# Reviewing a minibinder against a Dps-family protein

The target is a DNA-binding ferritin-like protein of the Dps family from Actinomycetes, possibly a single domain of it.

Target sequence: MNNLLNRLVGDKKAWKRMEARAAELPADYRTVYSEMKSYMWRFTAGDGMDIVAILRDVLDLFETEAAAGRPVVEVTGTDLAAFCDAWLPEQHDAYRDKLRANLNEVAQKLS

Starting binder, 69 residues in three helices: SRRRLRRLVARLMEAVERVMERHPGNEELTRSARSILILAMDALERGEEDPEVVEEALERMLRRLRAMQ

The predicted pose of the binder on its target:
């Protein structure tokens, strides 16, 4: 418990600093960042990914591009889901797992 | 309700603690577990989504954390 609580104090402070940074983005970037956070939180949470670290890297990029005056859509493209997915490690899901298993069966039959 | 959601977050905290206890030194795994908890706490604090949606997501997170133990 003490180790978790000590880590959480720092983690929460770092998270709040990220939220403050995101709040300073131009409106179009704030909207996209918020939607990315919601997508990643709901869809991919619990896969062993450090989503907070991923969001920090996205925030670094958005701050740089916003300071350069670029509209957010020029950074992400119009397929925002594809942009989000590119930040995530390859996902294990039932469909992908099935495809990998089928491929491995072929290899085993040949060996 | 908010009381149910707070109870779920308490269970998430306990589950994260068990991940840390069973996998000491696995920084990637334990950091991932703590990140789940940070995001869950943020979602509860913001209160911007349908409570039923938040509750379902927290229950999925809890099942995931238990599988990581």
């Amino acid at each position: 418990m003490n180790n978790l609580l000590n880590r959480l104090v720092g983690d929460k402070k770092a998270w709040k600093r990220m939220e403050a940074r995101a709040a300073e983005l131009p409106a179009d970037y704030r909207t996209v960042y918020s939607e990315m956070k919601s997508y990643m939180w709901r869809f991919t949470a619990g896969d062993g990914m450090d989503i907070v670290a991923i969001l920090r890297d996205v925030l670094d990029l958005f701050e740089t591009e916003a300071a350069a005056g670029r509209p957010v859509v020029e950074v992400t493209g119009t397929d925002l889901a594809a942009f989000c997915d590119a930040w995530l490690p390859e996902q294990h899901d039932a469909y992908r797992d099935k495809l990998r298993a089928n491929l491995n069966e072929v290899a085993q039959k040949l060996s | 309700s908010r009381r149910r959601l707070r109870r779920l977050v308490a269970r998430l905290m306990e589950a994260v603690e068990r991940v840390m206890e069973r996998h000491p030194g696995n920084e990637e795994l334990t950091r991932s577990a703590r990140s789940i908890l940070i995001l869950a706490m943020d979602a509860l604090e913001r209160g911007e989504e349908d409570p039923e949606v938040v509750e379902e997501a927290l229950e999925r997170m809890l099942r995931r954390l238990r599988a990581m133990q």

The site on the target includes a helical stretch bearing Leu4, Leu8 and Trp15 among charged residues, a helix bearing Trp41, and a loop from Thr44 to Asp50 that leads into Ile51 and Val52. Nothing here was measured: all structures and outcomes come from structure prediction.

Each round is compared with the working design, the best so far. Mutated residues belong to the binder, and the partners they touch belong to the target.

## Round 1: Val16 to Ile

Val16, in the binder's first helix, only grazes target Leu4. With Ile, predicted binding is about the same, and the mutation is not kept. The longer side chain does pack against Leu4, but that seems too little to matter by itself.

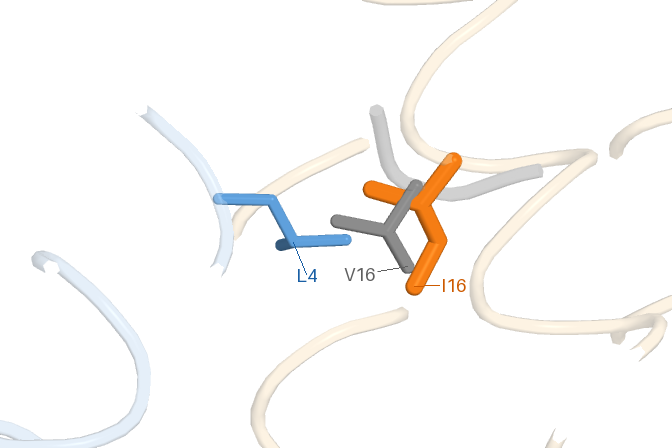
Val16 to Ile beside target Leu4, with the old side chain in gray, the new in orange and the target in blue. The close-ups each come from a single predicted structure, whose polar contacts are dashed; the discussion ignores those that don't recur across predictions.

## Round 2: Asp42 to Lys

Asp42, in the second helix, rests on and hydrogen-bonds to target Trp15, close to the like-charged Glu19. Lys is predicted to weaken binding sharply and is discarded. No reliable pose emerges. A positive charge might seem to suit Glu19, but Lys cannot accept a hydrogen bond from the tryptophan ring, which may matter more.

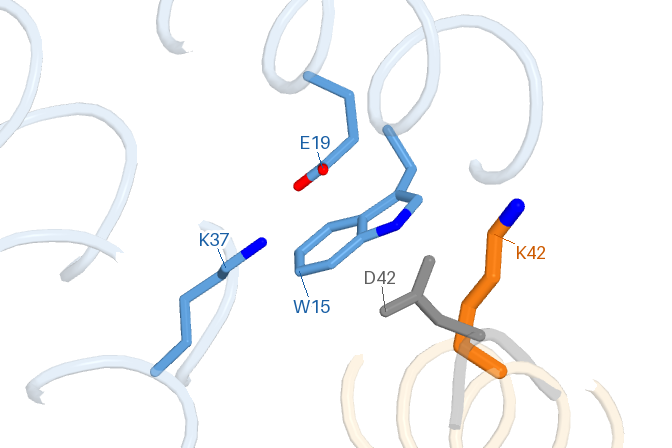
Asp42 to Lys, with target Trp15, Glu19 and Lys37.

## Round 3: Ile38 to Tyr

Ile38, midway along the second helix, sits against target Asp11, Lys12 and Trp15. The model predicts that Tyr greatly weakens binding, so Ile stays. The variant cannot be placed with confidence, probably because the ring is too bulky for this space.

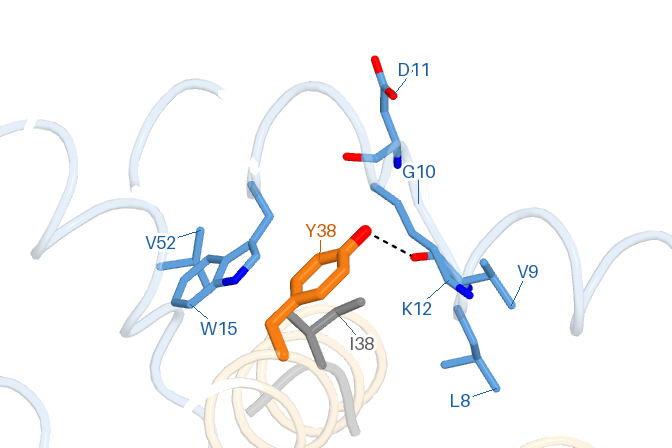
Ile38 to Tyr among target Leu8, Asp11, Lys12, Trp15 and Val52.

## Round 4: Val16 to Ile, Ser32 to Ala, Ile38 to Val

Val16 skims target Leu4, Ser32 hydrogen-bonds to the backbone of Gly48 and Met49, and Ile38 contacts Asp11, Lys12 and Trp15. Together the mutations leave predicted binding essentially unchanged and are set aside. Ile16 reaches Leu4, Ala32 trades hydrogen bonds for packing along the loop, and Val38 keeps the same partners. Position 38 appears to tolerate a smaller branched side chain.

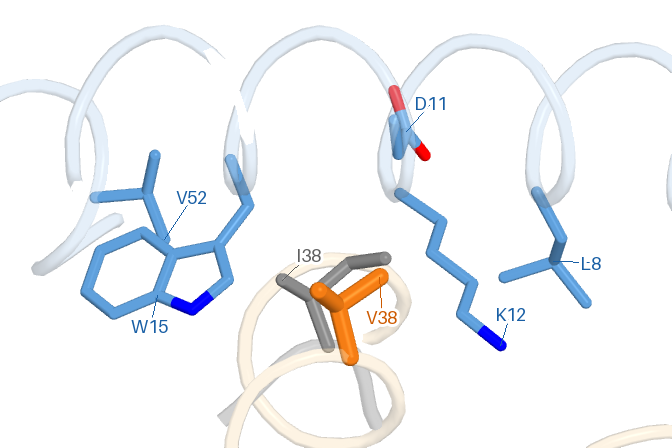
Ile38 to Val, with target Leu8, Asp11, Lys12, Trp15 and Val52.

## Round 5: Arg34 to Trp, Ser35 to Ile, Arg64 to Ser

Arg34 lies along target Leu4 and Arg7 and forms a salt bridge with Asp11. Ser35 hydrogen-bonds to Asp50 and touches Val52, while Arg64, in the third helix, pairs with Asp47. This set is predicted to weaken binding severely and is dropped. The model finds no dependable pose. Each mutation removes a partner for a target aspartate, a plausible cause, though their effects cannot be separated.

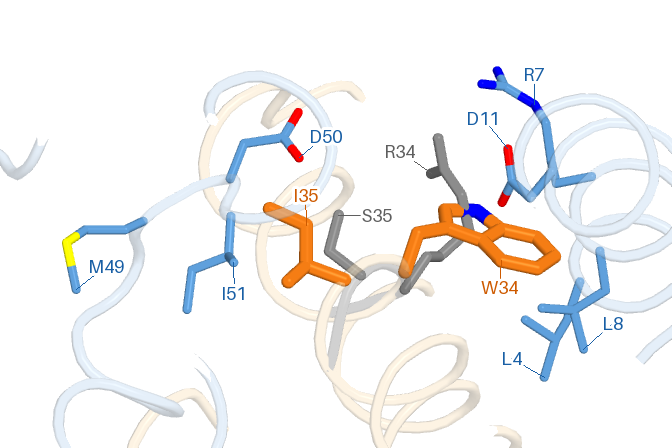
Arg34 to Trp and Ser35 to Ile, overlaid on the earlier design's pose, near target Leu4, Arg7, Asp11 and Asp50.

## Round 6: Val16 to Ile, Leu39 to Met, Val54 to Ile

Val16 and Val54 hardly reach target Leu4 and Trp41, respectively, while Leu39 nestles among Trp15, Trp41, Ile51 and Val52. The combination is predicted to strengthen binding and becomes the working design.

Ile16 now packs against Leu4 and Ile54 against Trp41, and Met39 retains the old leucine's partners. Binder Arg60 also gains a hydrogen bond to the Trp41 backbone. Fuller hydrophobic packing is the likely reason. Ile16 alone made no difference, which points to the other mutations or to the set acting together.

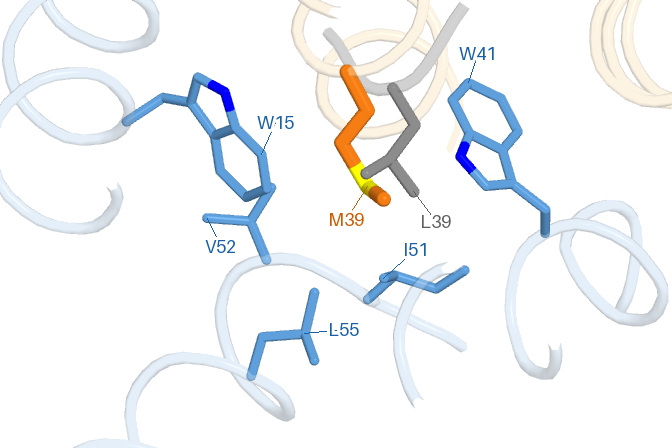
Leu39 to Met among target Trp15, Trp41, Ile51, Val52 and Leu55.

## Round 7: Ser32 to Gly, Arg34 to Trp, Met39 to Ile

Ser32 hydrogen-bonds to the backbone of target Met49, Arg34 pairs with Asp11, and Met39 occupies the hydrophobic patch between Trp15 and Trp41. Predicted binding weakens markedly, and none of the mutations is kept.

Gly32 scarcely meets the loop, Trp34 replaces the salt bridge with a hydrogen bond to Asp11, and Ile39 touches the same residues as Met. Trp34 also featured in round 5, which casts suspicion on losing the arginine, but glycine could also destabilize the helix.

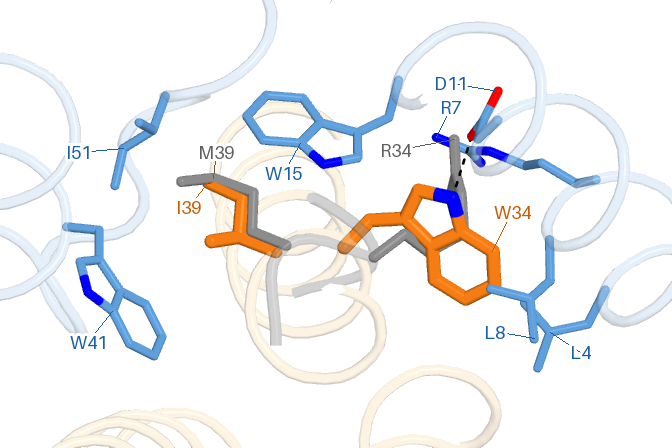
Arg34 to Trp and Met39 to Ile, with target Leu8, Asp11, Trp15, Trp41 and Ile51.

## Round 8: Arg64 to Met

Arg64 forms a salt bridge with Asp47 in the target's loop. Met makes no appreciable difference to predicted binding, so Arg remains. The new side chain packs against target Tyr95 instead. Either the salt bridge contributes little or this contact compensates for it.

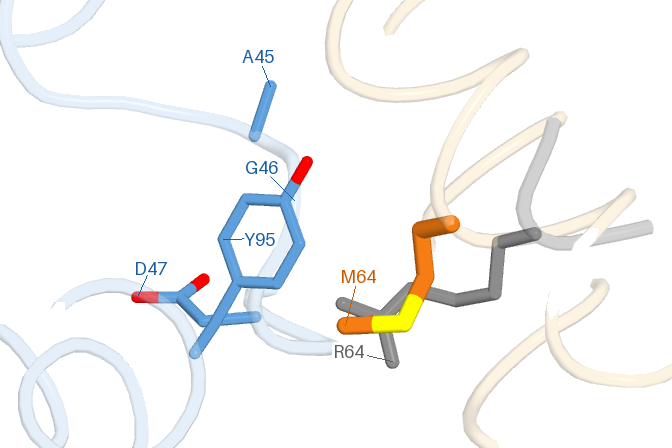
Arg64 to Met, with target Ala45, Gly46, Asp47 and Tyr95.

## Round 9: Met13 to Phe

Met13, in the first helix, makes only glancing contact with target Met1, Leu4, Leu5 and Leu8. Phe is predicted to strengthen binding and joins the working design. Its ring packs against Leu4, Leu5 and Leu8. A broad, rigid side chain probably covers this leucine surface better than flexible Met does.

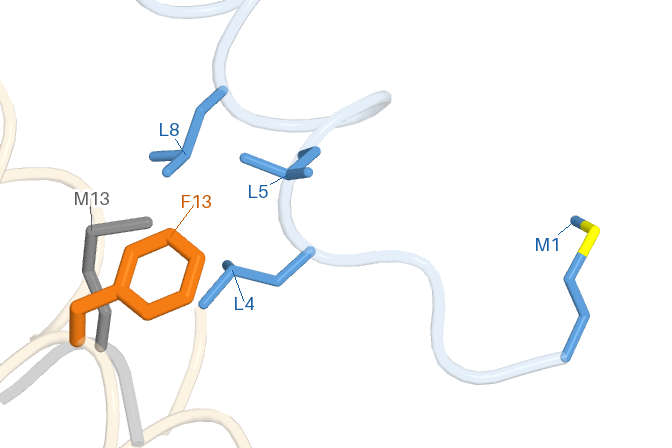
Met13 to Phe against target Met1, Leu4, Leu5 and Leu8.

## Round 10: Leu5 to Ala, Ser32 to Ala, Ile38 to Val

The binder's Leu5 has no consistent partner, Ser32 bonds to the backbone of target Met49, and Ile38 now touches Leu8 as well as Asp11, Lys12 and Trp15. Predicted binding holds level, and the working design stands. Ala5 stays clear of the target, Ala32 rests on Gly48 and Met49, and Val38 gives up only Leu8. These trims appear tolerable together.

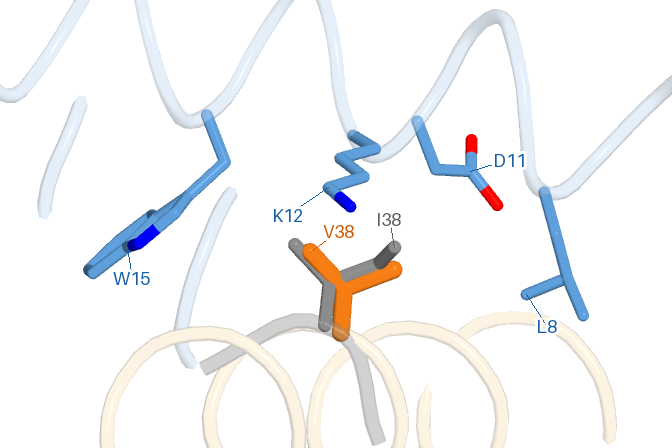
Ile38 to Val beside target Leu8, Asp11, Lys12 and Trp15.

## Round 11: Ser35 to Gly, Ile38 to Val, Arg46 to Lys

Ser35 engages target Asp50 and Val52, Ile38 lies between Leu8 and Trp15, and Arg46 has no steady contact in the working design. The predicted effect on binding is negligible, and the set is not adopted. Gly35 loses the Asp50 hydrogen bond and Val38 loses Leu8, while Lys46 forms a salt bridge with Glu19. Gains and losses may cancel.

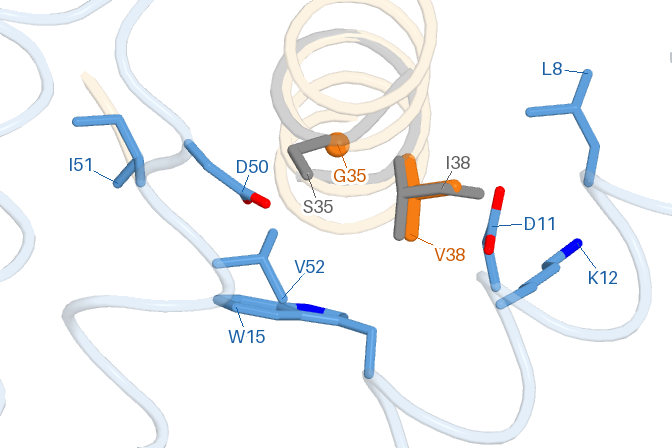
Ile38 to Val and Ser35 to Gly, with target Leu8, Trp15, Asp50 and Val52.

## Round 12: Ile16 to Glu, Leu37 to Lys, Ala40 to Phe

Ile16 packs against target Leu4 and Leu37 against Leu8, while Ala40 just brushes Trp41. These mutations are predicted to weaken binding drastically and are rejected. No credible pose results. Charges facing the leucines would be costly to bury, and Phe may not fit where Ala did, so any of them could be responsible.

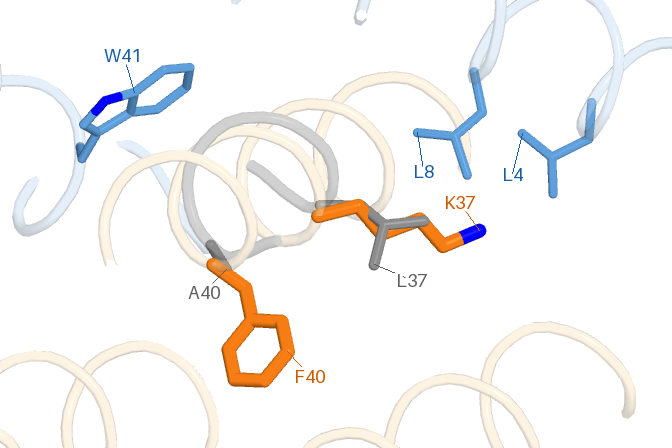
Leu37 to Lys and Ala40 to Phe, with target Leu4, Leu8 and Trp41.

## Round 13: Ser32 to Ala

Ser32 hydrogen-bonds to the backbone of target Met49. Predicted binding is much the same with Ala, and Ser is retained. Ala only skims Met49 and Asp50, suggesting that the hydrogen bond is dispensable.

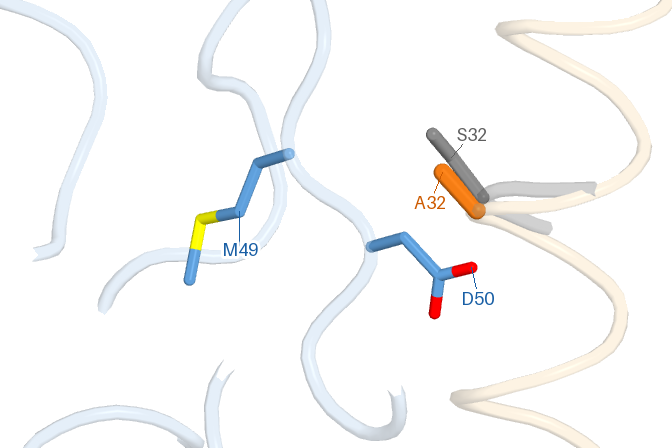
Ser32 to Ala near target Met49 and Asp50.

## Round 14: Glu21 to Gly, Arg34 to Ser, Ile38 to Phe

Glu21 grazes target Asn2, Arg34 spans Leu4, Arg7 and Leu8 while pairing with Asp11, and Ile38 sits against Leu8, Asp11, Lys12 and Trp15. The set is predicted to weaken binding greatly and goes no further. Its placement on the target is uncertain. An aromatic ring at 38 echoes round 3, and the loss of Arg34 echoes rounds 5 and 7, but neither is isolated here.

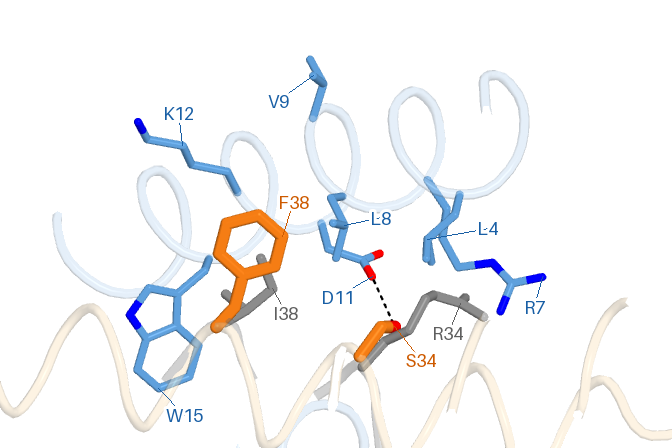
Ile38 to Phe and Arg34 to Ser, with target Leu4, Arg7, Leu8, Asp11, Lys12 and Trp15.

## Round 15: Arg46 to Lys

Arg46, near the end of the second helix, holds no lasting target contact. Lys leaves predicted binding about where it was and is not carried forward. It pairs with target Glu19, but a salt bridge at the edge of an interface competes with water and may be worth little.

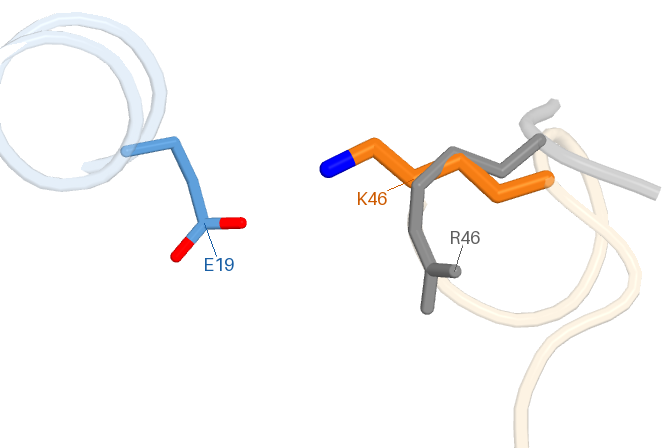
Arg46 to Lys beside target Glu19.

## Round 16: Ser35 to Gly

Ser35 hydrogen-bonds to target Asp50 and packs against Val52. Gly alone is predicted to weaken binding, so Ser stays. The hydrogen bond disappears, Val52 is hardly touched, and binder Met39 loses contact with Val52 and Leu55. Serine may help seat this part of the helix. Its loss was tolerated in round 11, however, so the cost seems to depend on the surrounding sequence.

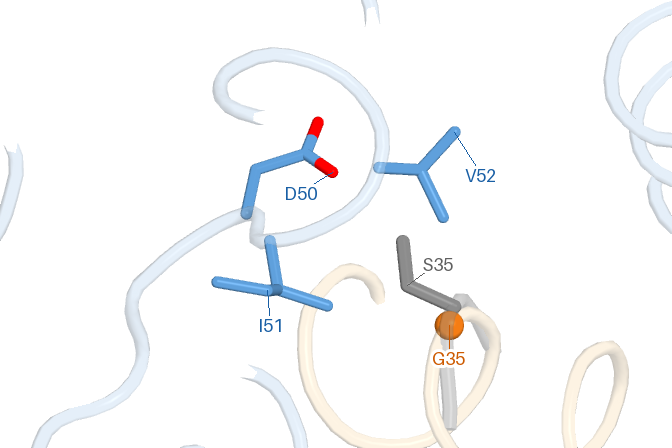
Ser35 to Gly, with target Asp50, Ile51 and Val52.

## Round 17: Asp50 to Pro

The binder's own Asp50 lies in the loop before its third helix and has no steady target contact. Pro is predicted to weaken binding and is not kept. It has no stable partner either, so direct contacts do not explain the result. A stiffer loop might shift the helices, since binder Val53 loses target Trp41 and Met39 loses Leu55.

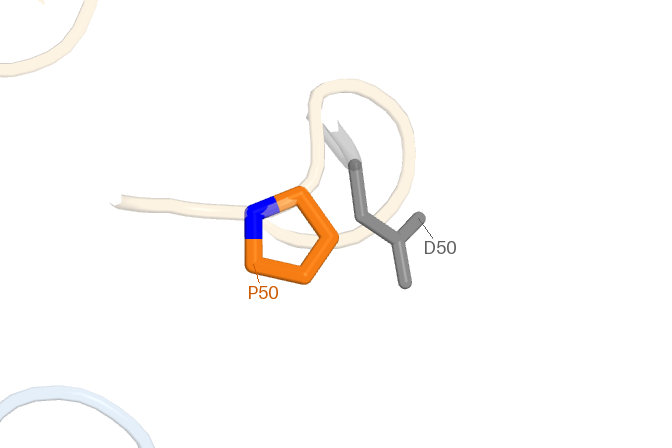
Asp50 to Pro in the binder, with no target residue close enough to be drawn.

## The resulting design

The best design is the one from round 9, carrying Met13 to Phe, Val16 to Ile, Leu39 to Met and Val54 to Ile. It is predicted to bind more strongly than the starting binder, with a confidently modelled interface.

Final sequence: SRRRLRRLVARLFEAIERVMERHPGNEELTRSARSILIMAMDALERGEEDPEVIEEALERMLRRLRAMQ

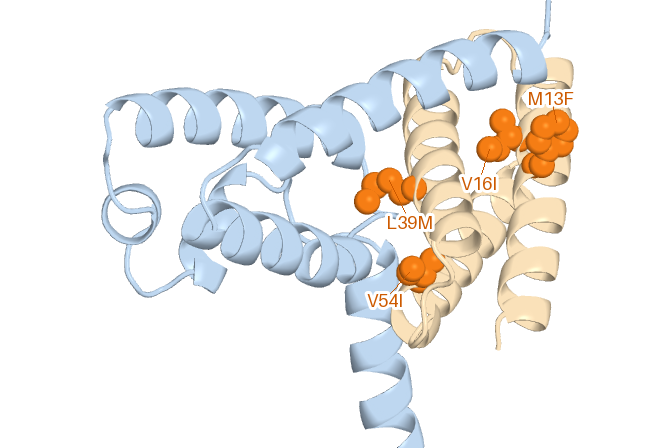
The final complex, with the target in pale blue, the binder in pale orange and the side chains that differ from the start as orange spheres.

## What this target wants from a binder

The predictions favor fuller coverage of the target's hydrophobic surfaces. Binder Phe13, Ile16 and Leu37 cover the patch formed by target Leu4, Leu5 and Leu8, and Phe13 is the only mutation that helps on its own. Binder Met39 and Ile54, favored as part of a set, pack around target Trp41, with Met39 also reaching Trp15, Ile51 and Val52.

Along the binder's second helix, the predictions favor Ile or Val at 38, Asp at 42 for target Trp15, and Ser at 35 for target Asp50. Arg34, paired with target Asp11, looks worth keeping, although it was never mutated alone. Binder positions 32, 46 and 64 tolerate Ala, Lys and Met, respectively.

The predictions argue against an aromatic ring at binder position 38, Lys at 42, Gly alone at 35 and Pro at 50. Less certainly, they also disfavor charged side chains facing the target's leucine patch.